# Fitting a helical minibinder to a DUF5318 protein

The site on this DUF5318 domain-containing protein from Actinomycetota mixes aromatic rings and aliphatic side chains with carboxylates and exposed loop backbone. Covering the nonpolar surface also displaces water from the polar groups beside it, so a binder faces a packing problem and a hydrogen-bonding problem at once. The starting minibinder has 66 residues and meets the site with two helices.

Target sequence: MSARSRTSLRGSAHGVHTGSTYSDVVRNQRQVVDYALQRRALLAEVYSGRVGTMDVCDASPYLLRAAKFHGQSTDSSCPVCRREALAQVSWVYGDELKHVAGSARAPDELDRMAGLFGEFTVYVVEVCRSCSWNHLVQSYVLGTGETQPRSRRTAGQ

Starting binder sequence: QSRRETFKKQMEILKKEIDKIQDFIDYLKDEGIDLDDEEDRKYLESVEQMKQILQKQYNRLERLLQ

The predicted pose of the binder on its target:
């Protein structure tokens, strides 16, 4: 094993002048909620036999199709079957989205939407198309940051 | 901070979002779509699936807290 192999710094160690990746700046993800602790805890119950695989490998037919047609492949293997790489599907919701809310979106669509709407939430779900494992990965807020008027019926602004 | 507190906070976040999505589903059924139109029914199903994903996560957290 290389000496902690992951010692490379991207060059952002000292210059906090947003030396992060360009995509982070463009997307401007906010209010990130990470579900990794839950995932780890649930999988510990599965591996110990306290939770059956049938109880966690329960992706609906709809979610499996979304993963097939709108999902992004990842490098991570399914934590239950270990035979297939996970796909990630992103779902969007927000009041400004109107009739586009509640649908699965590809990364390039999310980038375009982030420039068009003031605020919406993205839910990222991982799915195994082989054994039907599925779990929420994270959620975050995207958008221009410009708030819609408080009410569409607010008169005299 | 304890694992239990983290799970409870995440359940609160999920519940708020589930409630908002349910309100949106109710809106779609009342006036937002034409239930006789197949594409509109498929859209409603997509929104319901998003709610179900969040509800499943909520239920999983609830189980872990037992």
């Amino acid at each position: 094993m290389s000496a902690r192999s992951r010692t490379s710094l991207r060059g952002s160690a000292h210059g906090v002048h947003t030396g992060s990746t360009y995509s982070d700046v463009v997307r401007n993800q906010r209010q990130v909620v990470d579900y990794a602790l839950q995932r780890r805890a649930l999988l510990a119950e599965v591996y110990s036999g306290r939770v059956g695989t049938m109880d966690v490998c329960d992706a609906s037919p709809y979610l499996l199709r979304a993963a097939k047609f709108h999902g992004q492949s990842t490098d991570s293997s399914c934590p239950v079957c270990r035979r297939e790489a996970l796909a990630q599907v992103s779902w969007v919701y927000g009041d400004e989205l109107k009739h586009v809310a509640g649908s699965a979106r590809a990364p390039d669509e999310l980038d375009r939407m982030a420039g068009l709407f003031g605020e919406f939430t993205v839910y990222v779900v991982e799915v195994c198309r082989s054994c039907s494992w599925n779990h929420l990965v994270q959620s975050y807020v995207l958008g221009t940051g410009e708030t819609q008027p408080r009410s569409r019926r607010t008169a005299g602004q | 901070q304890s694992r239990r507190e983290t799970f409870k906070k995440q359940m609160e976040i999920l519940k708020k979002e589930i409630d908002k999505i349910q309100d949106f589903i109710d809106y779609l059924k009342d006036e937002g779509i034409d239930l006789d139109d197949e594409e509109d029914r498929k859209y409603l199903e997509s929104v319901e699936q998003m709610k179900q994903i969040l509800q499943k996560q909520y239920n999983r957290l609830e189980r872990l807290l037992q």

All structures here are computed, and every effect on binding is a prediction rather than a measurement. Each variant is made from, and compared with, the incumbent, meaning the best design so far. Replacements are always in the binder.

## p.Glu17Ile

Under p.Glu17Ile, the interface with the target is predicted to become stronger. The helix 1 glutamate lies against target Tyr123 and hydrogen-bonds to it. Isoleucine gives up that bond but touches both Tyr93 and Tyr123 of the target, suggesting that a branched hydrocarbon suits these rings better than a carboxylate. The backbone of binder Gly32 also gains a hydrogen bond to target His99. Ile17 is carried forward.

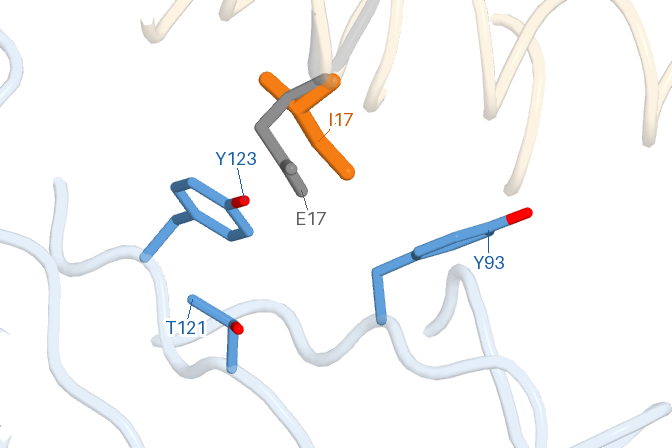
The p.Glu17Ile site, with the old side chain in gray, the new one in orange, and target Tyr93, Thr121 and Tyr123 in blue. Throughout, dashed lines are the polar contacts of just the one model drawn; the text goes by what most predictions agree on, which may be fewer bonds.

## p.Arg60Gln

In the presence of p.Arg60Gln, modeled binding appears diminished. From helix 2, arginine forms a salt bridge with target Asp58, rests on Leu42 and hydrogen-bonds to the backbone of Val56 and Asn134. Glutamine, shorter and neutral, only grazes target Leu42, Val56 and His135. It probably lacks both the reach and the charge for this network. Arg60 stays.

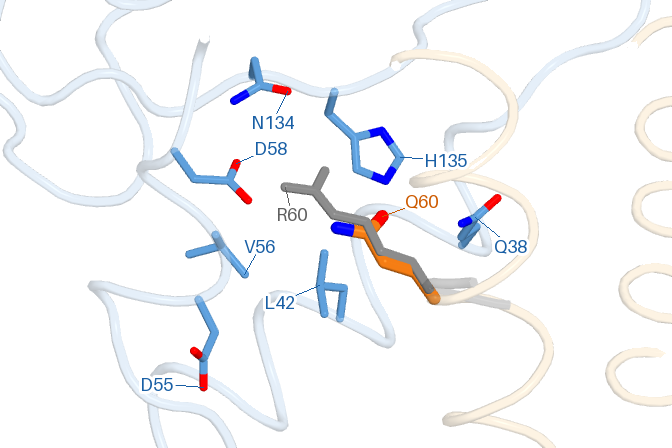
The p.Arg60Gln site with target Leu42, Val56, Asp58, Asn134 and His135.

## p.Ile21Val

Engineered into the incumbent, p.Ile21Val roughly preserves predicted binding. Either side chain reaches target Tyr93 from helix 1, so the extra carbon of isoleucine seems dispensable. Nearby gains and losses may offset each other: binder Phe24 picks up target Ala101, while binder Met50 leaves target Val92. The incumbent keeps Ile21.

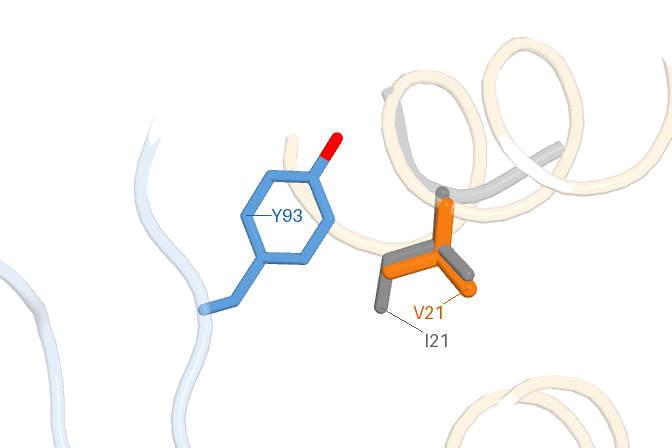
The p.Ile21Val replacement beside target Tyr93.

## p.Gln10Met

The predicted grip of the p.Gln10Met variant on the target loosens. Glutamine in helix 1 touches target Tyr35 and hydrogen-bonds to the backbone of Asp34. Methionine covers target Val33 and Tyr35 but cannot donate that bond, and binder Ile13 loses its own contact with Val33. The added nonpolar surface apparently fails to repay these losses, and Gln10 remains.

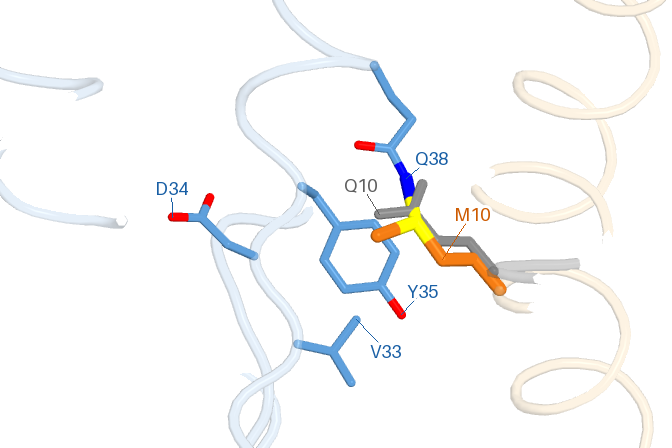
The p.Gln10Met site with target Val33, Asp34, Tyr35 and Gln38.

## p.Arg63Ile

Under p.Arg63Ile, the interface is expected to become neither stronger nor weaker. Near the end of helix 2, arginine leans on target Val51, which isoleucine scarcely reaches. That contact may contribute little, although other changes could mask its loss, including a new hydrogen bond from binder Gln10 to target Gln38. The replacement is not adopted.

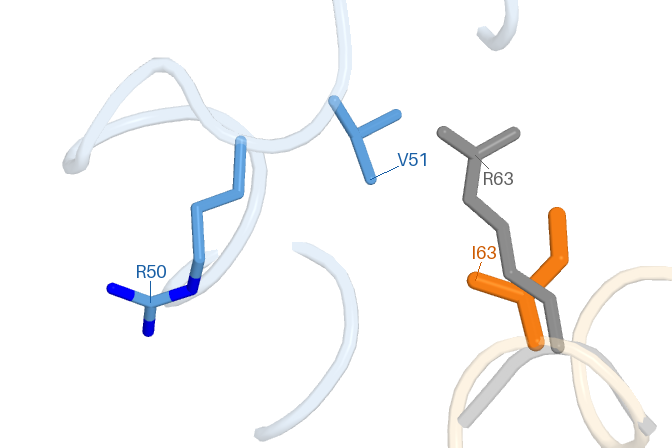
The p.Arg63Ile replacement near target Arg50 and Val51.

## p.Val47Gln

With p.Val47Gln present, predicted binding appears greatly diminished. The helix 2 valine sits against target Gly102, where the lack of a side chain allows close approach to the loop backbone. A longer, polar residue plausibly does not fit, but the variant cannot be placed reliably on the target, so its contacts are unknown. Val47 is retained.

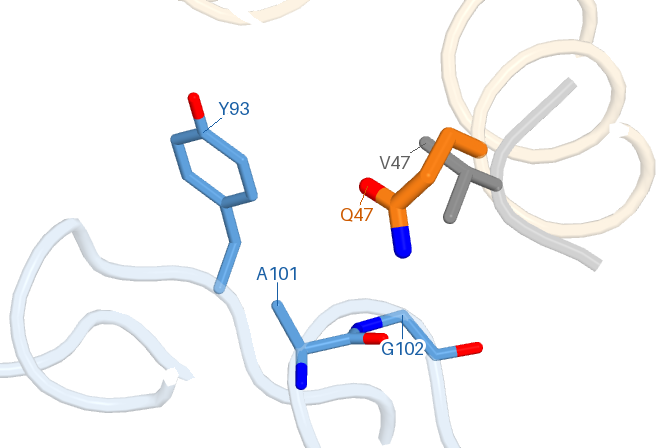
The p.Val47Gln site with target Tyr93, Ala101 and Gly102.

## p.Lys20Arg, p.Leu28Ala, p.Tyr43Phe and p.Leu54Phe

Introduced together, p.Lys20Arg, p.Leu28Ala, p.Tyr43Phe and p.Leu54Phe sharply loosen computed binding. In helix 1, Arg20 keeps the backbone hydrogen bond to target Tyr93 and adds packing there, while Ala28 loses leucine's contact with target His99. In helix 2, Phe43 lacks the hydroxyl that bonded to the backbone of target His99 and Ala101, and Phe54 retains target Tyr123 but loses Leu136.

A poorer hold on the target's His99 loop is a reasonable explanation, though no single replacement can be blamed. None is kept.

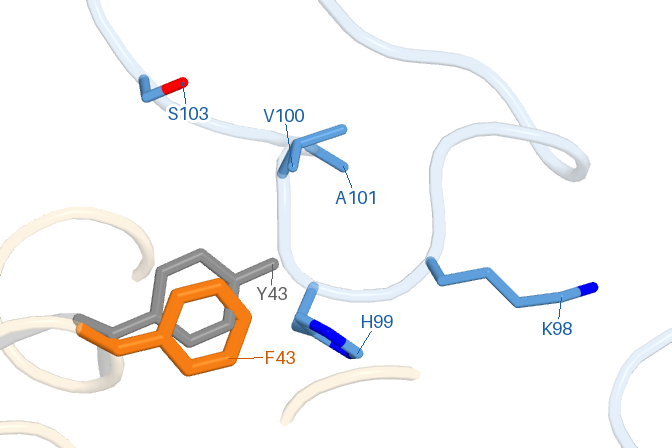
The p.Tyr43Phe site with target Lys98, His99, Val100 and Ala101.

## p.Ser46Leu

The modeled grip of the p.Ser46Leu variant loosens markedly. This helix 2 serine hydrogen-bonds to target Tyr62 and the backbone of Gly102. Leucine merely presses against target Gly102 and Ser103, and binder Val47 loses its contact with Gly102. Removing the hydroxyl and crowding the loop probably both contribute. Ser46 stays.

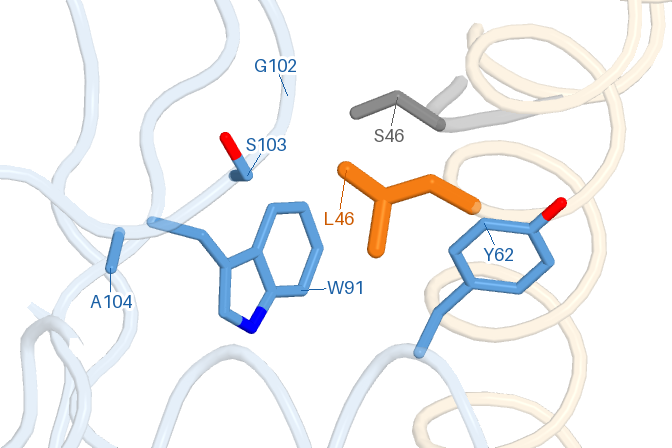
The p.Ser46Leu replacement among target Tyr62, Trp91, Gly102 and Ser103.

## p.Met50Leu

Under p.Met50Leu, the interface is predicted to strengthen. From the middle of helix 2, methionine touches target Trp91, Val92, Tyr93, Gly102 and Tyr123. Leucine keeps only the aromatic partners, so its advantage may come from a better fit and less flexibility to lose on binding. Binder Lys20 also gains a salt bridge with target Asp95, although binder Ile17 leaves target Tyr123. Leu50 joins the incumbent.

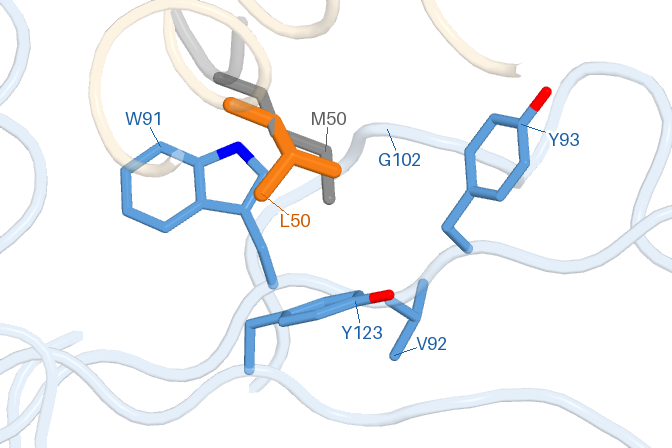
The p.Met50Leu site with target Trp91, Val92, Tyr93, Gly102 and Tyr123.

## p.Leu50Lys

In the presence of p.Leu50Lys, computed binding appears much reduced. Lysine keeps target Trp91 but exchanges Tyr93 and Tyr123 for Tyr62, as though turning away to avoid burying its charge. The bond from binder Ser46 to the target Gly102 backbone disappears, as does the salt bridge from binder Lys20 to target Asp95. Leu50 is retained.

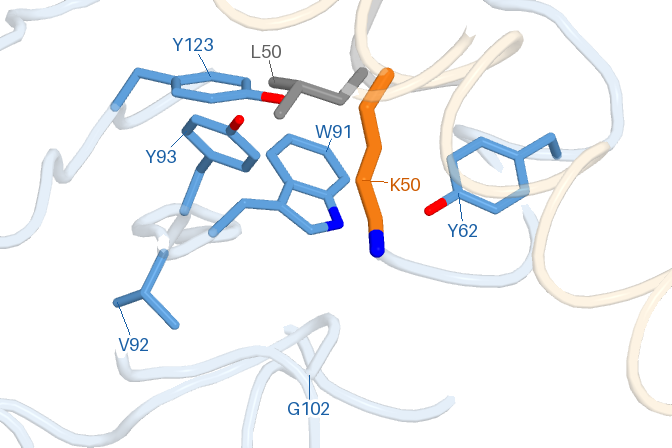
The p.Leu50Lys replacement among target Tyr62, Trp91, Tyr93 and Tyr123.

## p.Lys9Gln

Built into the incumbent, p.Lys9Gln leaves predicted binding about the same. Neither residue makes a lasting contact with the target from this helix 1 position, which likely explains why removing the charge matters so little. Lys9 remains.

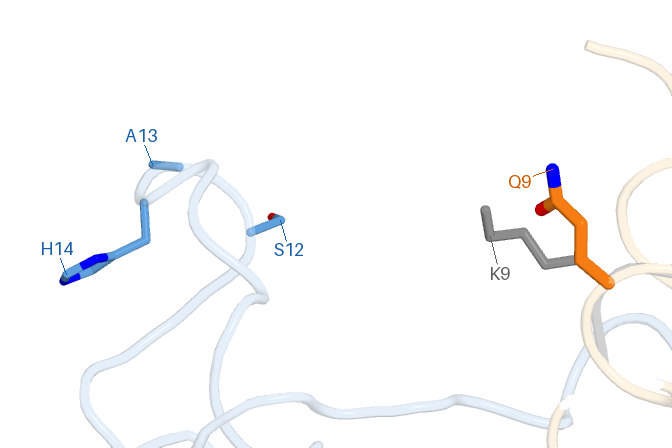
The p.Lys9Gln site with target Ser12, Ala13 and His14.

## p.Leu50His

The grip of the p.Leu50His variant is predicted to loosen severely. Leucine nestles among target Trp91, Tyr93 and Tyr123, whereas histidine yields no dependable bound arrangement to inspect. Its rigid, polar ring may need hydrogen-bond partners that it cannot reach here. The incumbent is unchanged.

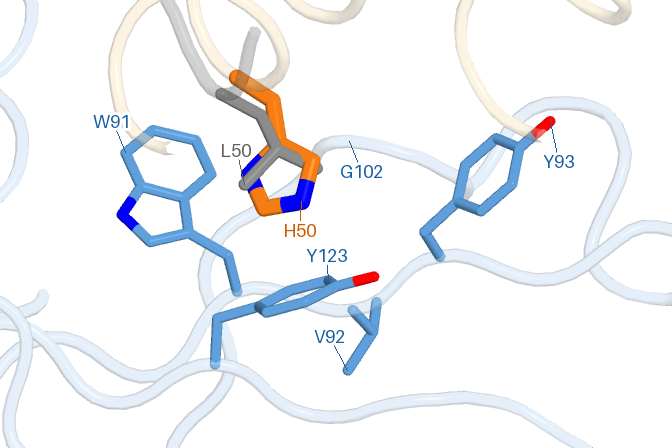
The p.Leu50His site with target Trp91, Tyr93 and Tyr123.

## p.Gln57Arg

Under p.Gln57Arg, the modeled interface becomes weaker. The helix 2 glutamine touches target Tyr35 and Leu136 and hydrogen-bonds to the Leu136 backbone. Arginine still touches Leu136 but bonds to target His135 instead, while binder Lys56 loses its packing and backbone bond with target Asp58. A large cation between binder Lys56 and Arg60 may unsettle this polar patch. The variant is set aside.

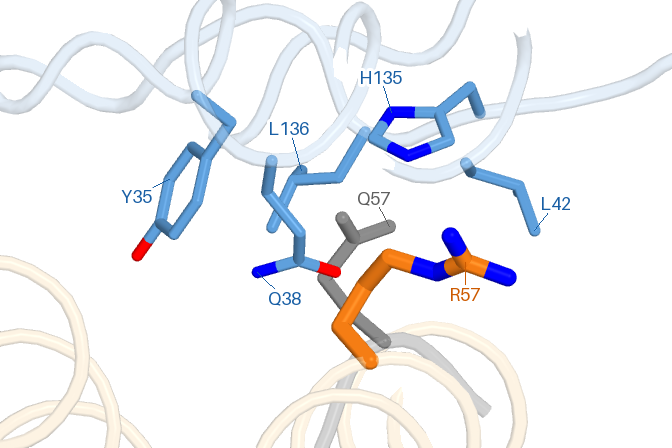
The p.Gln57Arg replacement near target Tyr35, Gln38, His135 and Leu136.

## p.Ile21Tyr, p.Leu50Trp, p.Gln57Phe and p.Arg63His

With p.Ile21Tyr, p.Leu50Trp, p.Gln57Phe and p.Arg63His present, predicted binding appears greatly diminished. Binder Tyr21 keeps target Tyr93 and adds a hydrogen bond to Trp91. Binder Trp50 stays on target Trp91 but leaves Tyr93 and Tyr123 for Leu63 and Ala66. Binder Phe57 spreads over target Val125 and Asn134 through Leu136 without glutamine's backbone bond, and binder His63 bonds to target Glu45.

So much added bulk may disturb the seating of the helices despite the new contacts, but the individual effects cannot be separated. All are discarded.

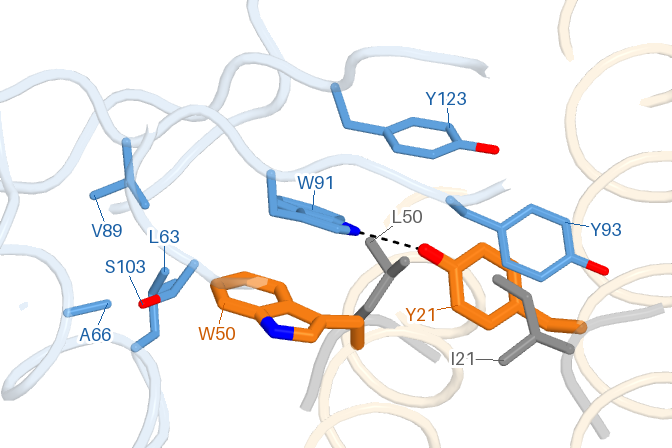
The p.Leu50Trp and p.Ile21Tyr sites with target Leu63, Ala66, Trp91, Tyr93 and Tyr123.

## p.Leu61Phe

Engineered into the incumbent, p.Leu61Phe substantially loosens computed binding. Leucine, late in helix 2, lies against target Gln38. Phenylalanine keeps that contact and reaches target Tyr35, which binder Gln57 no longer touches. Crowding is possible, but these modest changes do not explain so large an effect. Leu61 stays.

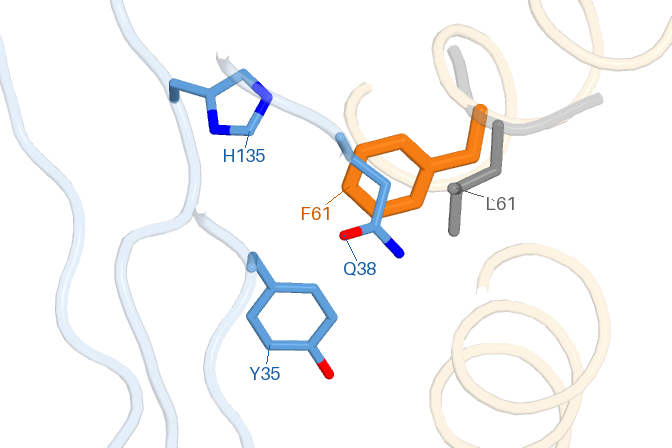
The p.Leu61Phe replacement beside target Tyr35, Gln38 and His135.

## p.Ile21Gln

The expected grip of the p.Ile21Gln variant loosens greatly. Glutamine still meets target Tyr93, but binder Ile17 and Leu50 both lose that ring, and binder Leu54 loses target Leu136. Since valine is tolerated here, the likely trouble is a longer, polar side chain disrupting the surrounding nonpolar packing. Ile21 is retained.

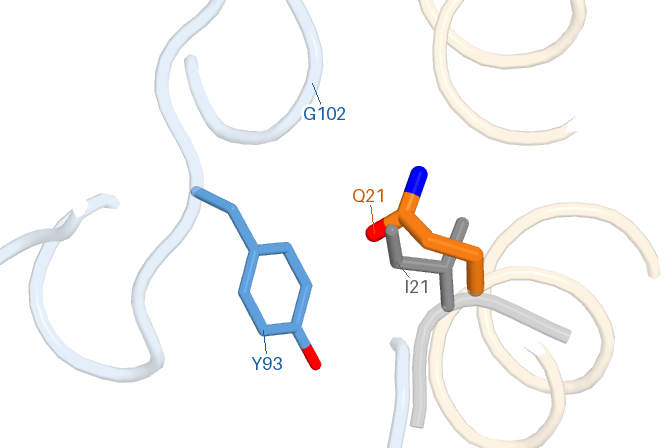
The p.Ile21Gln site with target Tyr93 and Gly102.

## p.Glu45Ala, p.Gln49Glu, p.Gln57Ser and p.Arg63Tyr

Under p.Glu45Ala, p.Gln49Glu, p.Gln57Ser and p.Arg63Tyr, the interface is predicted to become stronger. All lie in helix 2. Binder Ala45 still touches target Tyr62, and binder Glu49 preserves the hydrogen bond to target Ser60 and the packing against Tyr62 and Trp91. In effect, a negative charge moves one helical turn.

Binder Ser57 stays against target Leu136, giving up the backbone bond there and the Tyr35 contact while bonding to target Gln38. Binder Tyr63 rests on target Val51, which arginine only brushes in the incumbent, and both touches and hydrogen-bonds to target Glu45. The gain may come from these new contacts, but no variant isolates its source. The whole set is carried forward.

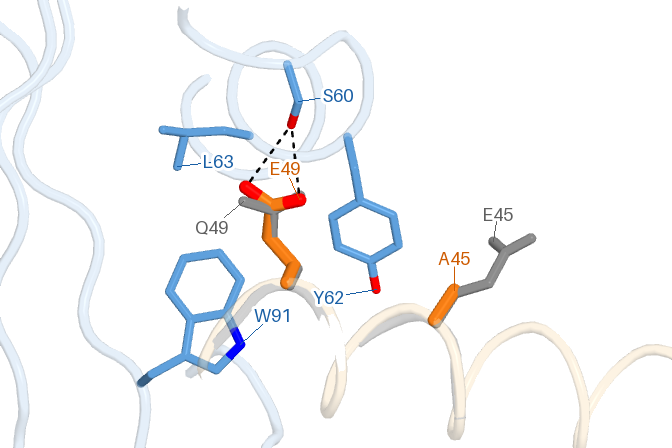
The p.Gln49Glu and p.Glu45Ala sites with target Ser60, Tyr62, Leu63 and Trp91.

## p.Lys56Tyr

In the presence of p.Lys56Tyr, modeled binding appears essentially unaffected. The helix 2 lysine forms a salt bridge with target Asp58 and a hydrogen bond to Asn134, whereas tyrosine retains only the packing against Asp58. The lysine's polar contacts may be dispensable because binder Arg60 engages the same target residues. The incumbent keeps Lys56.

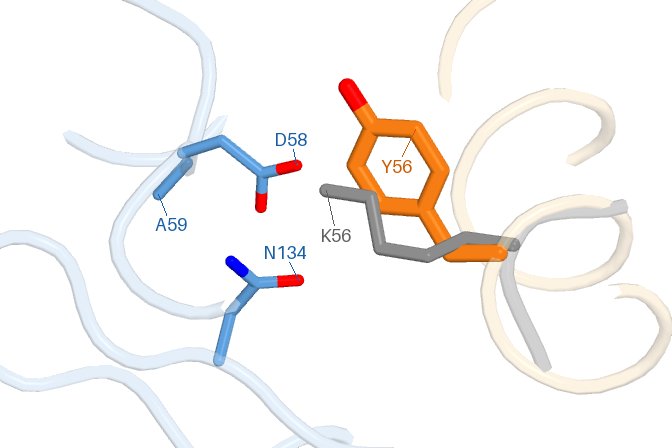
The p.Lys56Tyr replacement near target Asp58, Ala59 and Asn134.

## The resulting design

The best design overall carries p.Glu17Ile, p.Glu45Ala, p.Gln49Glu, p.Met50Leu, p.Gln57Ser and p.Arg63Tyr. It is predicted to bind far better than the starting design, and its interface is modeled with confidence.

Final binder sequence: QSRRETFKKQMEILKKIIDKIQDFIDYLKDEGIDLDDEEDRKYLASVEELKQILQKSYNRLEYLLQ

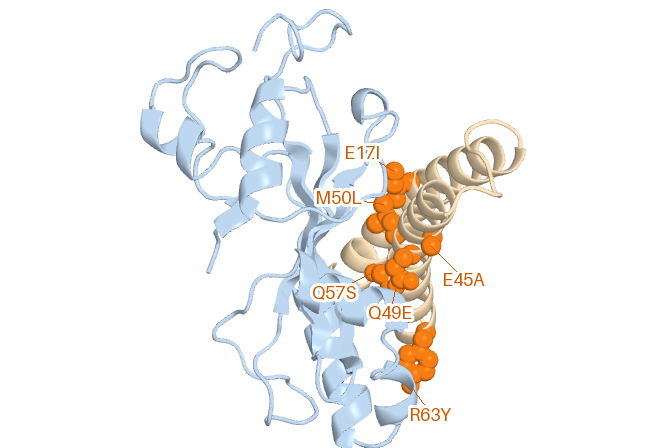
The whole final complex, with the target in pale blue, the binder in pale orange and side chains that differ from the start as orange spheres.

## What this target wants from a binder

The predictions favor branched aliphatic side chains over target Trp91, Tyr93 and Tyr123: isoleucine at binder position 17, isoleucine or valine at 21, and leucine at 50. Binder Phe24, Ile53 and Leu54 complete that surface in the model, though none is varied alone. Lysine or histidine at 50 and glutamine at 21 are strongly disfavored.

Around this center, the predictions favor side chains that hydrogen-bond to exposed target backbone. Binder Gln10 serves target Asp34, binder Ser46 serves target Gly102, and binder Arg60 serves target Val56 and Asn134 while pairing with Asp58. Binder Tyr43 appears to do similar work at target His99 and Ala101, but is changed only within a group. Likewise, binder Ala45, Glu49, Ser57 and Tyr63 are supported only as a set.

The models also argue for keeping binder Ser46 and Val47 small beside the target's Gly102 loop, and for avoiding arginine at binder position 57 and phenylalanine at 61. Binder positions 9, 56 and 63 each accept a replacement with little predicted change, making them the likeliest places to tolerate further variation.